# Shaping a minibinder against a clostridial polyketide cyclase

A lysine juts from the first helix of this target, a polyketide cyclase from Clostridia, placing a positive charge beside a site made of helix and exposed β-strand. The binder is an 80-residue miniprotein. Every structure and binding effect here is a computed estimate, and none has been measured.

Target sequence: MTPKQYFRQMHSLLISLDFVEDFQIREVSATEDFGYQRLRLNLVGGNMVEMFEYVVREHGRLSTLNYSFHLQAADGTLIKRWDNAPHYPWLKNFPHHLHDGMRNQVLPSVAMTGRKFLKELKRIHGR

Starting binder: MELTEEEQRRLERLAREGAEFFRAMGYDASEVIAEVRRLILSGAEIEFRPYVPPADREPDPDDLEDERLAAGIEVIIRKR

Computed backbone of the complex, before any changes:
């Protein structure tokens, strides 16, 4: 799978998800071997999402190298953000971490991808 | 599935308006036509508009406020 194919599949998924009212593709670049995109989603109920994902392709395998997946309330209050910026070397699974906005904490996280994040959004907002 | 005459004109307009976006995605001409056709048939409303990044700052892909990585155009897709 190429970066272009991955991003196109994600856009198609977003169109199909009933809890997504609209989305914006604000940044995108794709070559055969790497690409990135930045998305903004407005969800039914007023929550807002920003997604950034940098993917690389090696030997036909696509992987996520850098990401930030941000969920907030309509008033801008952080609910959750998953990212892998290397700021918390003492956490398990460094550099992956979760900002929990309700508890104002940074927690260990598994590695995330755009697909895993959308699955989590569906769990939280889906019908 | 065949487009109506009006849908064909909309396809041509969207392909033209989205040229910078499709270039940034690495699309060739046939891929642009196929993608715009798919979007039209999905029933979503599609808008391309200029996107201007904020003034010069060091780019940080982990900073949600750093928009300097922009492609110069954004796509808005609204579901019915």
């Amino acid at each position: 799978m190429t970066p272009k194919q991955y991003f196109r599949q994600m856009h198609s998924l977003l169109i199909s998800l009933d809890f997504v009212e609209d989305f914006q593709i604000r940044e995108v670049s794709a070559t055969e071997d790497f690409g990135y995109q930045r998305l903004r989603l407005n969800l039914v109920g007023g929550n807002m999402v920003e997604m950034f994902e940098y993917v690389v392709r090696e030997h036909g395998r696509l992987s996520t190298l850098n990401y930030s997946f941000h969920l907030q309330a309509a008033d801008g209050t952080l609910i959750k953000r998953w990212d892998n910026a290397p700021h918390y070397p003492w956490l398990k699974n460094f550099p992956h971490h979760l900002h929990d906005g309700m508890r104002n904490q940074v927690l260990p996280s598994v590695a995330m991808t755009g697909r895993k994040f959308l699955k989590e959004l569906k769990r939280i907002h889906g019908r | 599935m065949e487009l109506t005459e009006e849908e064909q004109r909309r396809l041509e307009r969207l392909a033209r308006e989205g040229a910078e976006f499709f270039r940034a995605m690495g699309y060739d001409a046939s891929e642009v036509i196929a993608e715009v056709r798919r979007l039209i048939l999905s029933g979503a409303e599609i808008e391309f508009r200029p996107y201007v990044p904020p003034a010069d700052r060091e780019p940080d892909p982990d900073d949600l406020e750093d928009e300097r990585l922009a492609a110069g155009i954004e796509v808005i897709i609204r579901k019915r």

At the start, the binder's second strand pairs with target residues E21 to I25, while its helices and the loop between them face the target's V28, R8 and that lysine, K4. Each round alters the best design so far and is compared with it.

## Round 1: P61R

Is P61R predicted to make this binder stickier to the target? Binder P61 lies in a long loop and has no steady target contact.

Prediction: Yes, stickier, and the change is kept. The arginine only grazes target Y54 and L65, but the pose shifts, bringing binder Y51 and P53 against target E27, with a hydrogen bond from Y51. Removing a rigid proline may let the loop settle more favorably.

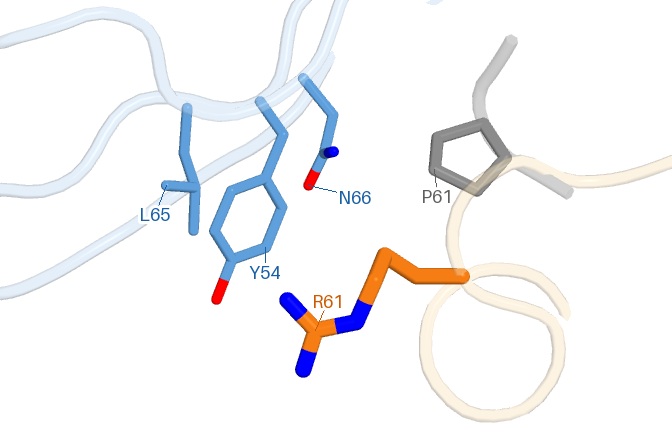
P61R near target Y54, L65 and N66, with the old binder laid onto the new pose, the old side chain gray, the new one orange and target residues blue. Here and below, any dashes link polar atoms that lie close in one sampled model; a bond that most other predictions lack is treated as absent in the text.

## Round 2: A24F

Is the A24F variant expected to enhance binding? Binder A24, in the first helix, rests against target V28 and forms a backbone hydrogen bond with target A30.

Prediction: No, it reduces binding sharply and is dropped. The variant has no reliable docked position. A phenyl ring is probably too large for a spot where the backbones come so close.

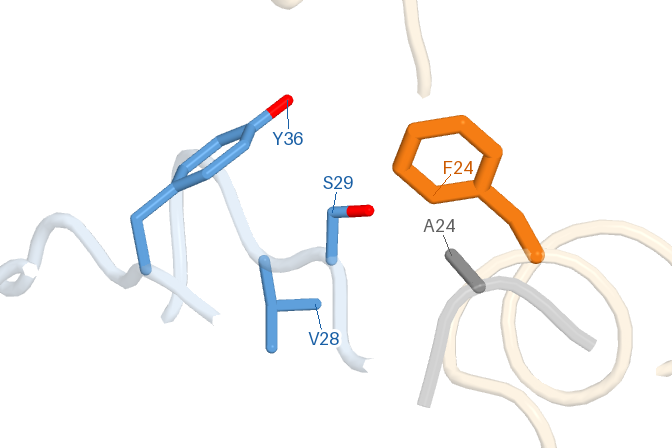
A24F with target V28, S29 and Y36.

## Round 3: R68Q

Does R68Q reduce the binder's predicted affinity? Binder R68, in the long loop, brushes target V28 and T31.

Prediction: No, affinity seems steady, and arginine stays. The glutamine variant forms a backbone hydrogen bond with target Y36, but trading one polar side chain for another apparently achieves little here.

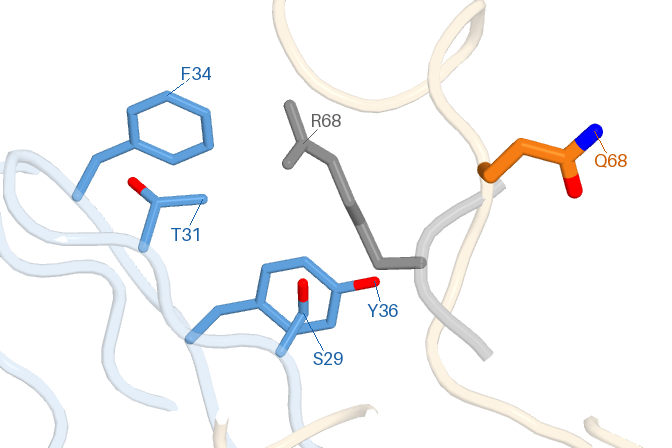
R68Q with target S29, T31, F34 and Y36.

## Round 4: E35A

Would E35A be a gain or a loss for predicted binding? Binder E35, in the second helix, lies against target R8.

Prediction: Neither one, so it is not adopted. Alanine loses that contact and its neighbors rearrange. Binder M25 and G26 meet target R8, while binder A24 trades its backbone bond to target A30 for one to K4, and G26 and Y27 leave K4. These exchanges may roughly cancel.

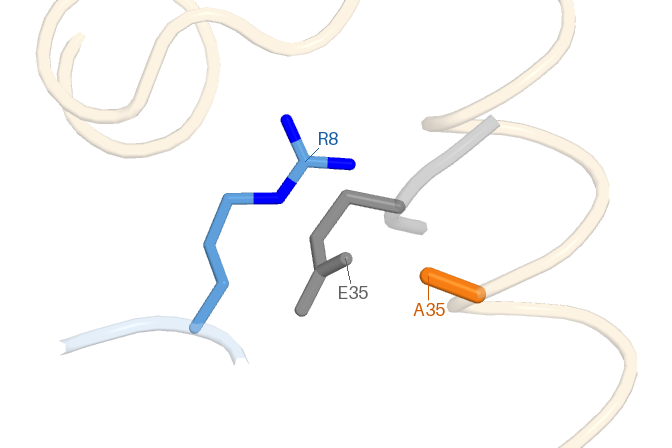
E35A with target R8.

## Round 5: V75M

What is the expected affinity change for V75M? Binder V75, in the second strand, pairs its backbone with target I25 and leans on that side chain.

Prediction: A large increase, and the change is carried forward. Methionine has the same partner and the same backbone pairing, so the contacts alone do not explain the gain. Its longer, flexible side chain may fill the hydrophobic space beside I25 more completely.

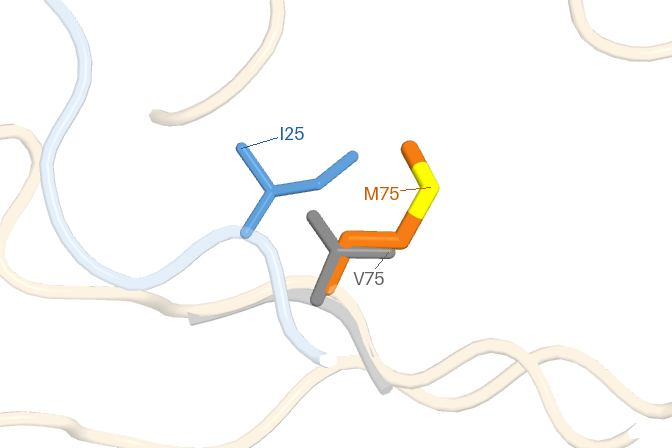
V75M with target I25.

## Round 6: A24F

With M75 in place, is A24F predicted to make the binder stickier? Binder A24 still touches target V28 and bonds to the backbone of target A30.

Prediction: No, much less sticky, and alanine stays. This time there is a pose, with a backbone hydrogen bond to target S29, but both original contacts disappear and binder M25 leaves target H11. The ring likely pushes the helix out of place.

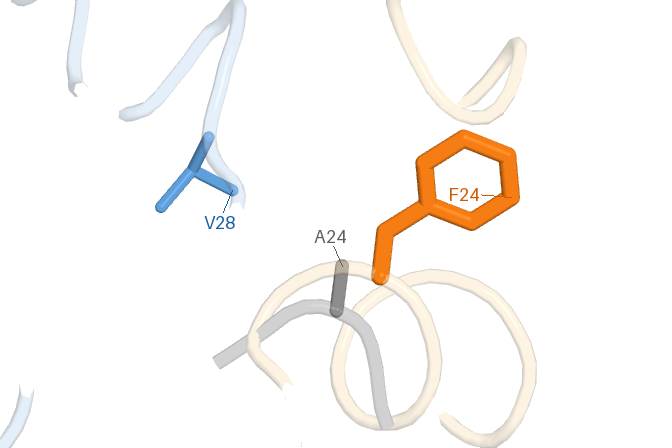
A24F with target V28.

## Round 7: A24I

Is the A24I variant expected to enhance binding? It puts a branched side chain where binder A24 meets target V28 and A30.

Prediction: No, it reduces binding greatly and is discarded. Isoleucine keeps the V28 contact but loses the A30 bond, and binder G26 and Y27 slide from target K4 to R8. Together with the phenylalanine results, this suggests little room for bulk.

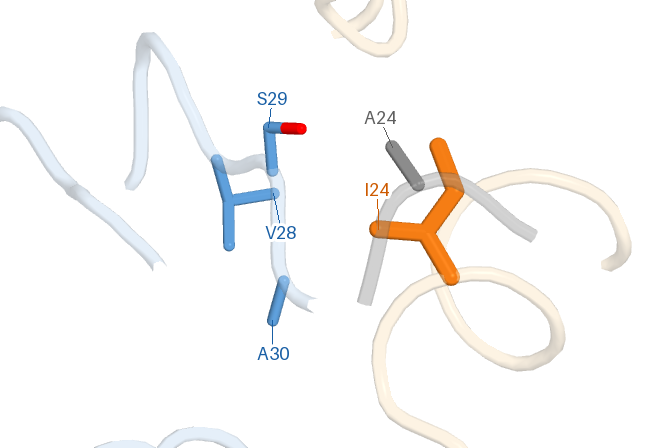
A24I with target V28, S29 and A30.

## Round 8: Y27W

Does Y27W reduce the binder's predicted affinity? Binder Y27, in the loop between the helices, lies against target K4.

Prediction: Yes, affinity seems to decrease, so tyrosine stays. Tryptophan still touches K4, and contacts even appear elsewhere, including a salt bridge from binder E35 to target R8. These do not account for the loss, though the larger ring may fit awkwardly.

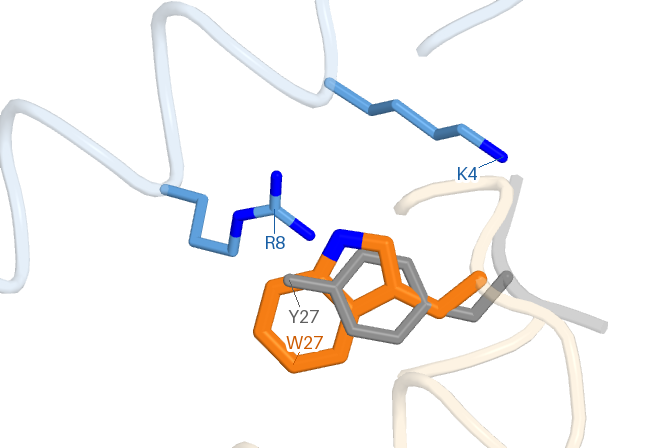
Y27W with target K4 and R8.

## Round 9: I76V

Would I76V be a gain or a loss for predicted binding? Binder I76, in the second strand, contacts target Q24.

Prediction: Neither one, and isoleucine remains. Valine also reaches Q24. Both residues are β-branched and suit a strand, so the extra carbon probably matters little.

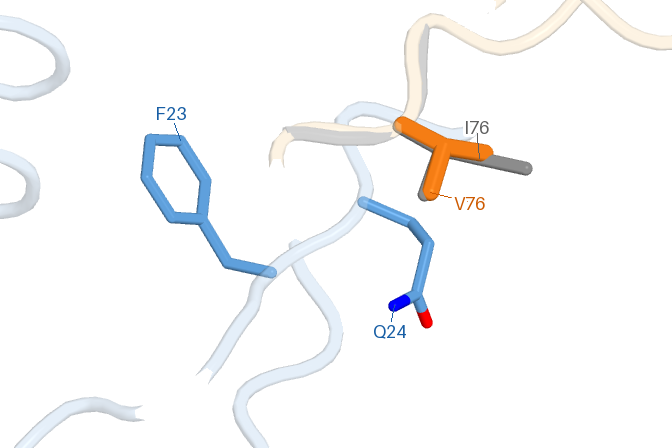
I76V with target F23 and Q24.

## Round 10: S30A/E65P/R68L

What is the expected affinity change for S30A/E65P/R68L? Binder S30, in the second helix, and E65, in the long loop, have no steady target contacts, while R68 skims target Y36.

Prediction: An increase, and all three changes are kept. The new alanine stays clear of the target. Binder P65 meets target F34 and Y54, and L68 nestles against target S29, A30, F34, G35 and Y36. Binder L69 and A70 add backbone hydrogen bonds to S29 and Y36, respectively, although binder A24 leaves target V28. Nonpolar side chains plausibly suit this aromatic patch better than charged ones, but no single change can take the credit.

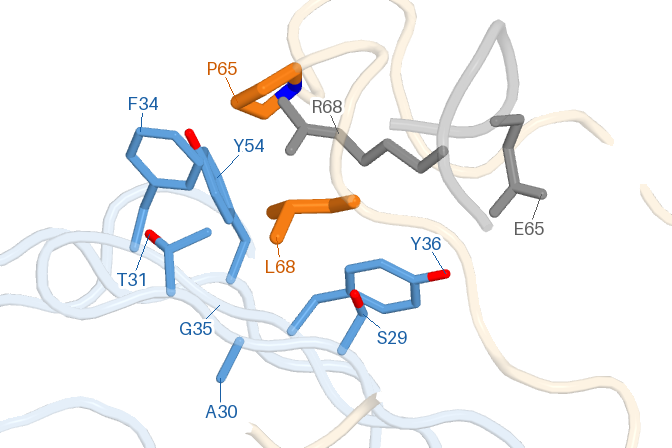
R68L and E65P with target S29, A30, T31, F34, G35, Y36 and Y54.

## Round 11: Y27D

Is Y27D predicted to make this binder stickier? The ring of binder Y27 still rests on target K4.

Prediction: No, about equally sticky, so it is set aside. Aspartate forms salt bridges with target K4 and R8, while binder M25 loses target H11. Exposed charges must give up water to pair, which may leave them worth no more than the ring's packing.

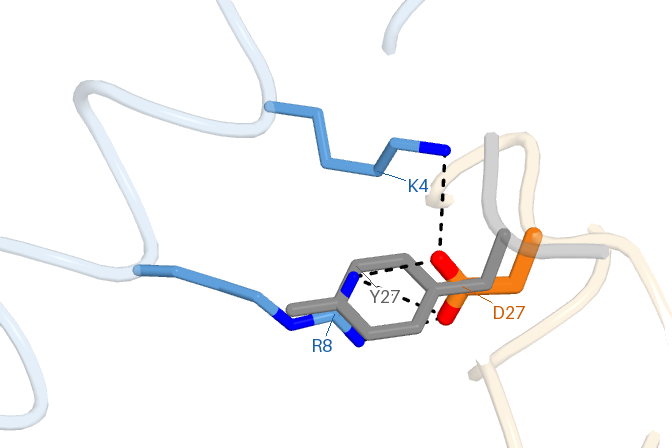
Y27D with target K4 and R8.

## Round 12: R38V/L69I/E74A

Is the R38V/L69I/E74A variant expected to enhance binding? Binder R38, in the second helix, hydrogen-bonds to target S12 but sits near the like-charged R8. In the loop, L69 makes a backbone bond with target S29, and on the strand, E74 forms a salt bridge with target R26.

Prediction: No, binding is essentially unaltered, and none is kept. V38 loses contact, I69 preserves the backbone bond, and A74 touches R26 without a salt bridge. Relief of charge repulsion may offset the lost polar bonds, but the effects cannot be separated.

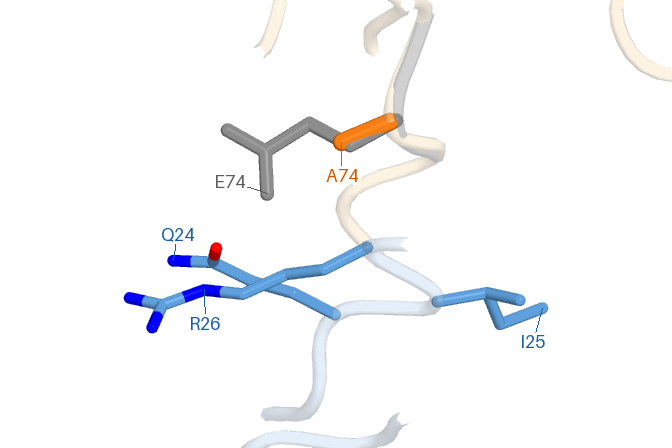
E74A with target Q24, I25 and R26.

## Round 13: E31K

Does E31K reduce the binder's predicted affinity? Binder E31, in the second helix, lies against target K4 and forms a salt bridge with it.

Prediction: Yes, affinity seems to decrease steeply, and the change is rejected. The new lysine puts a positive charge next to K4, and binder A70 loses its bond to target Y36. Repulsion in place of attraction is the likely cause.

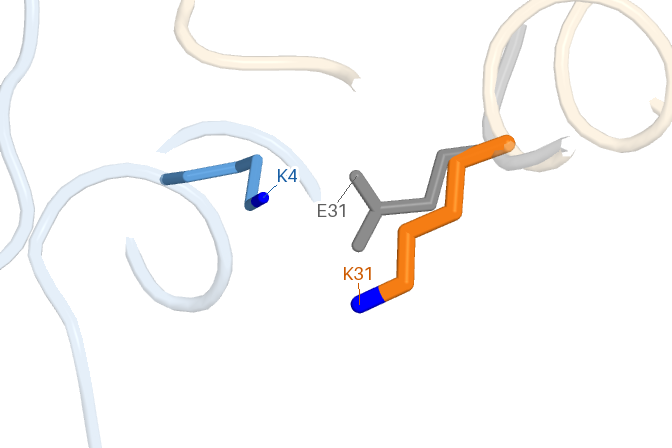
E31K with target K4.

## Round 14: I73N

Would I73N be a gain or a loss for predicted binding? Binder I73, in the second strand, makes only glancing contact with target I25 and R26.

Prediction: Neither one, so isoleucine stays. Asparagine just brushes R26. The position seems too peripheral for its polarity to matter much.

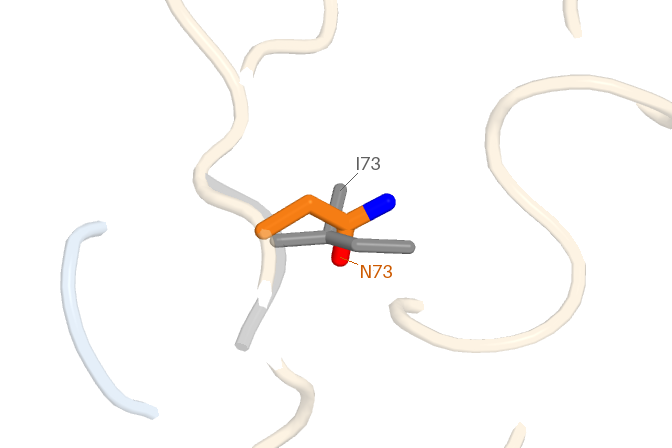
I73N, with no target residue close enough to be drawn.

## Round 15: K79H

What is the expected affinity change for K79H? Binder K79, ending the second strand, hydrogen-bonds to the backbone of target L14, I15, L17 and V20. It also lies against I15 and pairs its own backbone with target E21.

Prediction: None to speak of, and lysine remains. Of those contacts, histidine retains only the I15 packing and the V20 bond. Binder I77 now reaches I15 too, which may compensate, or the lysine's network may be worth less than it appears.

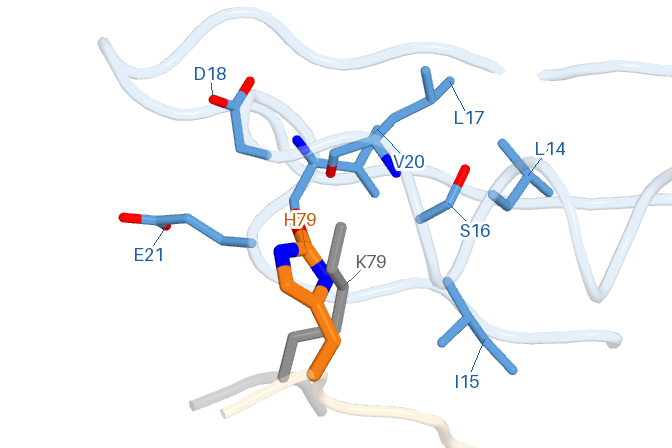
K79H with target L14, I15, L17, V20 and E21.

## Round 16: I77M

Is I77M predicted to make this binder stickier? Binder I77, in the second strand, meets target F23 through both side-chain contact and backbone pairing.

Prediction: No, about equally sticky, and it is not carried forward. Methionine preserves both and extends to target I15. Isoleucine presumably fills this hydrophobic spot well enough already.

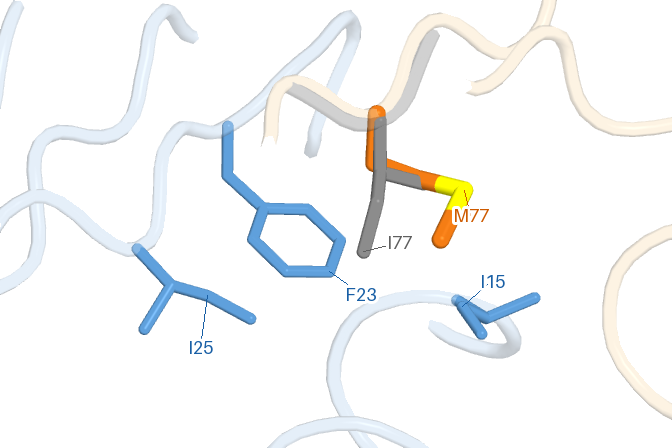
I77M with target I15, F23 and I25.

## Round 17: F21H/E31Y/L64D

Is the F21H/E31Y/L64D variant expected to enhance binding? Binder F21, in the first helix, covers target I25 and V28, and E31 pairs with target K4. L64, in the long loop, sits against target Y36, F52 and Y54.

Prediction: No, it reduces binding severely, and all three are dropped. No dependable pose emerges. Making two hydrophobic contact residues polar while removing a salt bridge could well undo the interface, though the blame cannot be apportioned.

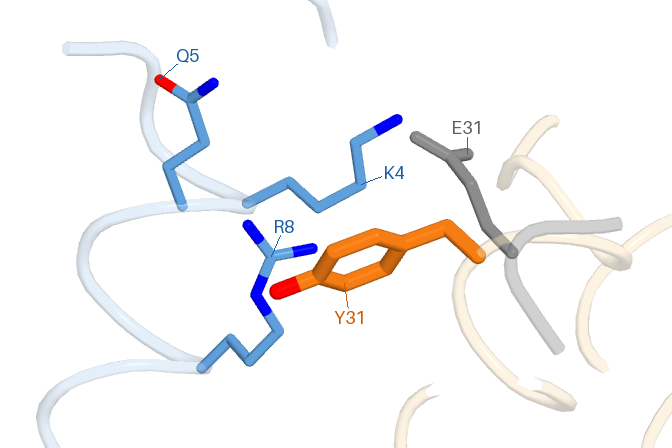
E31Y near target K4, Q5 and R8, with the variant laid onto the earlier design's pose.

## Round 18: E31Q

Does E31Q reduce the binder's predicted affinity? It removes the charge that binder E31 uses in its salt bridge with target K4.

Prediction: No, affinity seems steady, and glutamate stays. Glutamine hydrogen-bonds to K4 instead. A neutral partner appears sufficient, suggesting that E31K suffers mainly from the added positive charge.

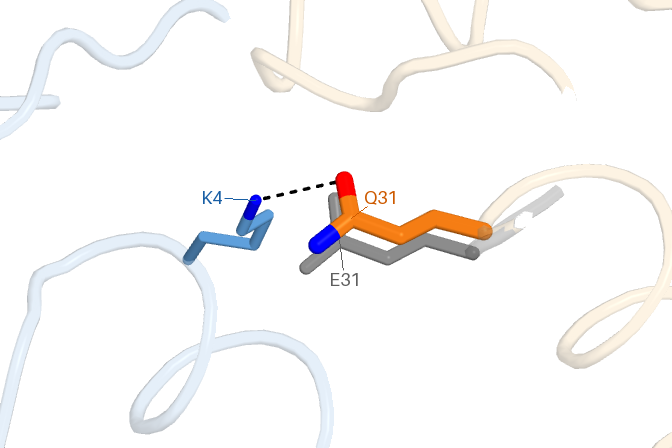
E31Q with target K4.

## Round 19: M25L

Would M25L be a gain or a loss for predicted binding? Binder M25, in the first helix, touches target F7, H11 and V28.

Prediction: Neither one, so methionine remains. The shorter leucine reaches only V28, which suggests that the F7 and H11 contacts contribute little.

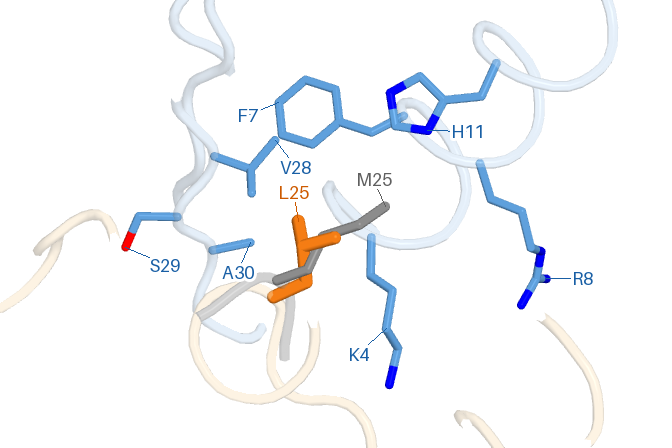
M25L with target K4, F7, R8, H11 and V28.

## The resulting design

The best design overall comes from round 10 and carries S30A/P61R/E65P/R68L/V75M. It is predicted to bind far better than the starting binder, with a confidently modelled interface.

Final binder: MELTEEEQRRLERLAREGAEFFRAMGYDAAEVIAEVRRLILSGAEIEFRPYVPPADREPDRDDLPDELLAAGIEMIIRKR

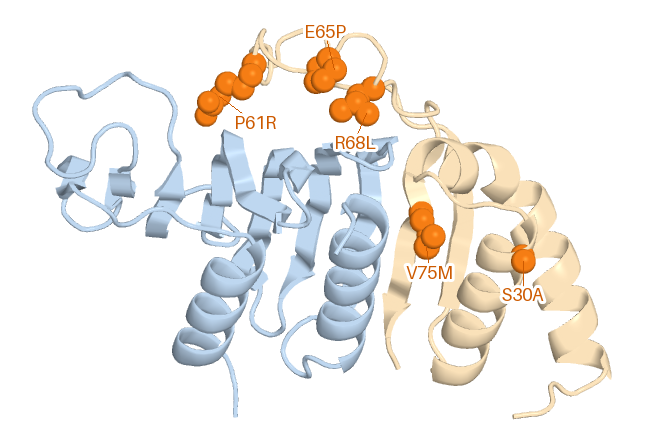
The whole final complex, with the target pale blue, the binder pale orange and side chains that differ from the start as orange spheres.

## What does this target want from a binder?

The predictions favor a strand paired along target E21 to I25, with hydrophobic side chains at binder positions 75 and 77. Methionine at 75, against target I25, gives the largest predicted gain, while isoleucine and methionine serve equally at 77.

They also favor a loop that covers target F34, Y36, F52 and Y54 with nonpolar residues, here L64, P65 and L68, and arginine over proline at 61. Binder F21 covers target I25 and V28. The evidence for positions 21, 64, 65 and 68 comes from their contacts and from combined changes, so their individual worth is uncertain.

Near target K4, the predictions favor glutamate or glutamine at binder position 31, and tyrosine or aspartate at 27. Position 24 should stay small. The changes to avoid are bulk at 24, a positive charge at 31, tryptophan at 27, and the F21H/E31Y/L64D combination. The substitutions tried at 25, 35, 73, 76 and 79 are tolerated, and added salt bridges or hydrogen bonds do not by themselves promise tighter predicted binding.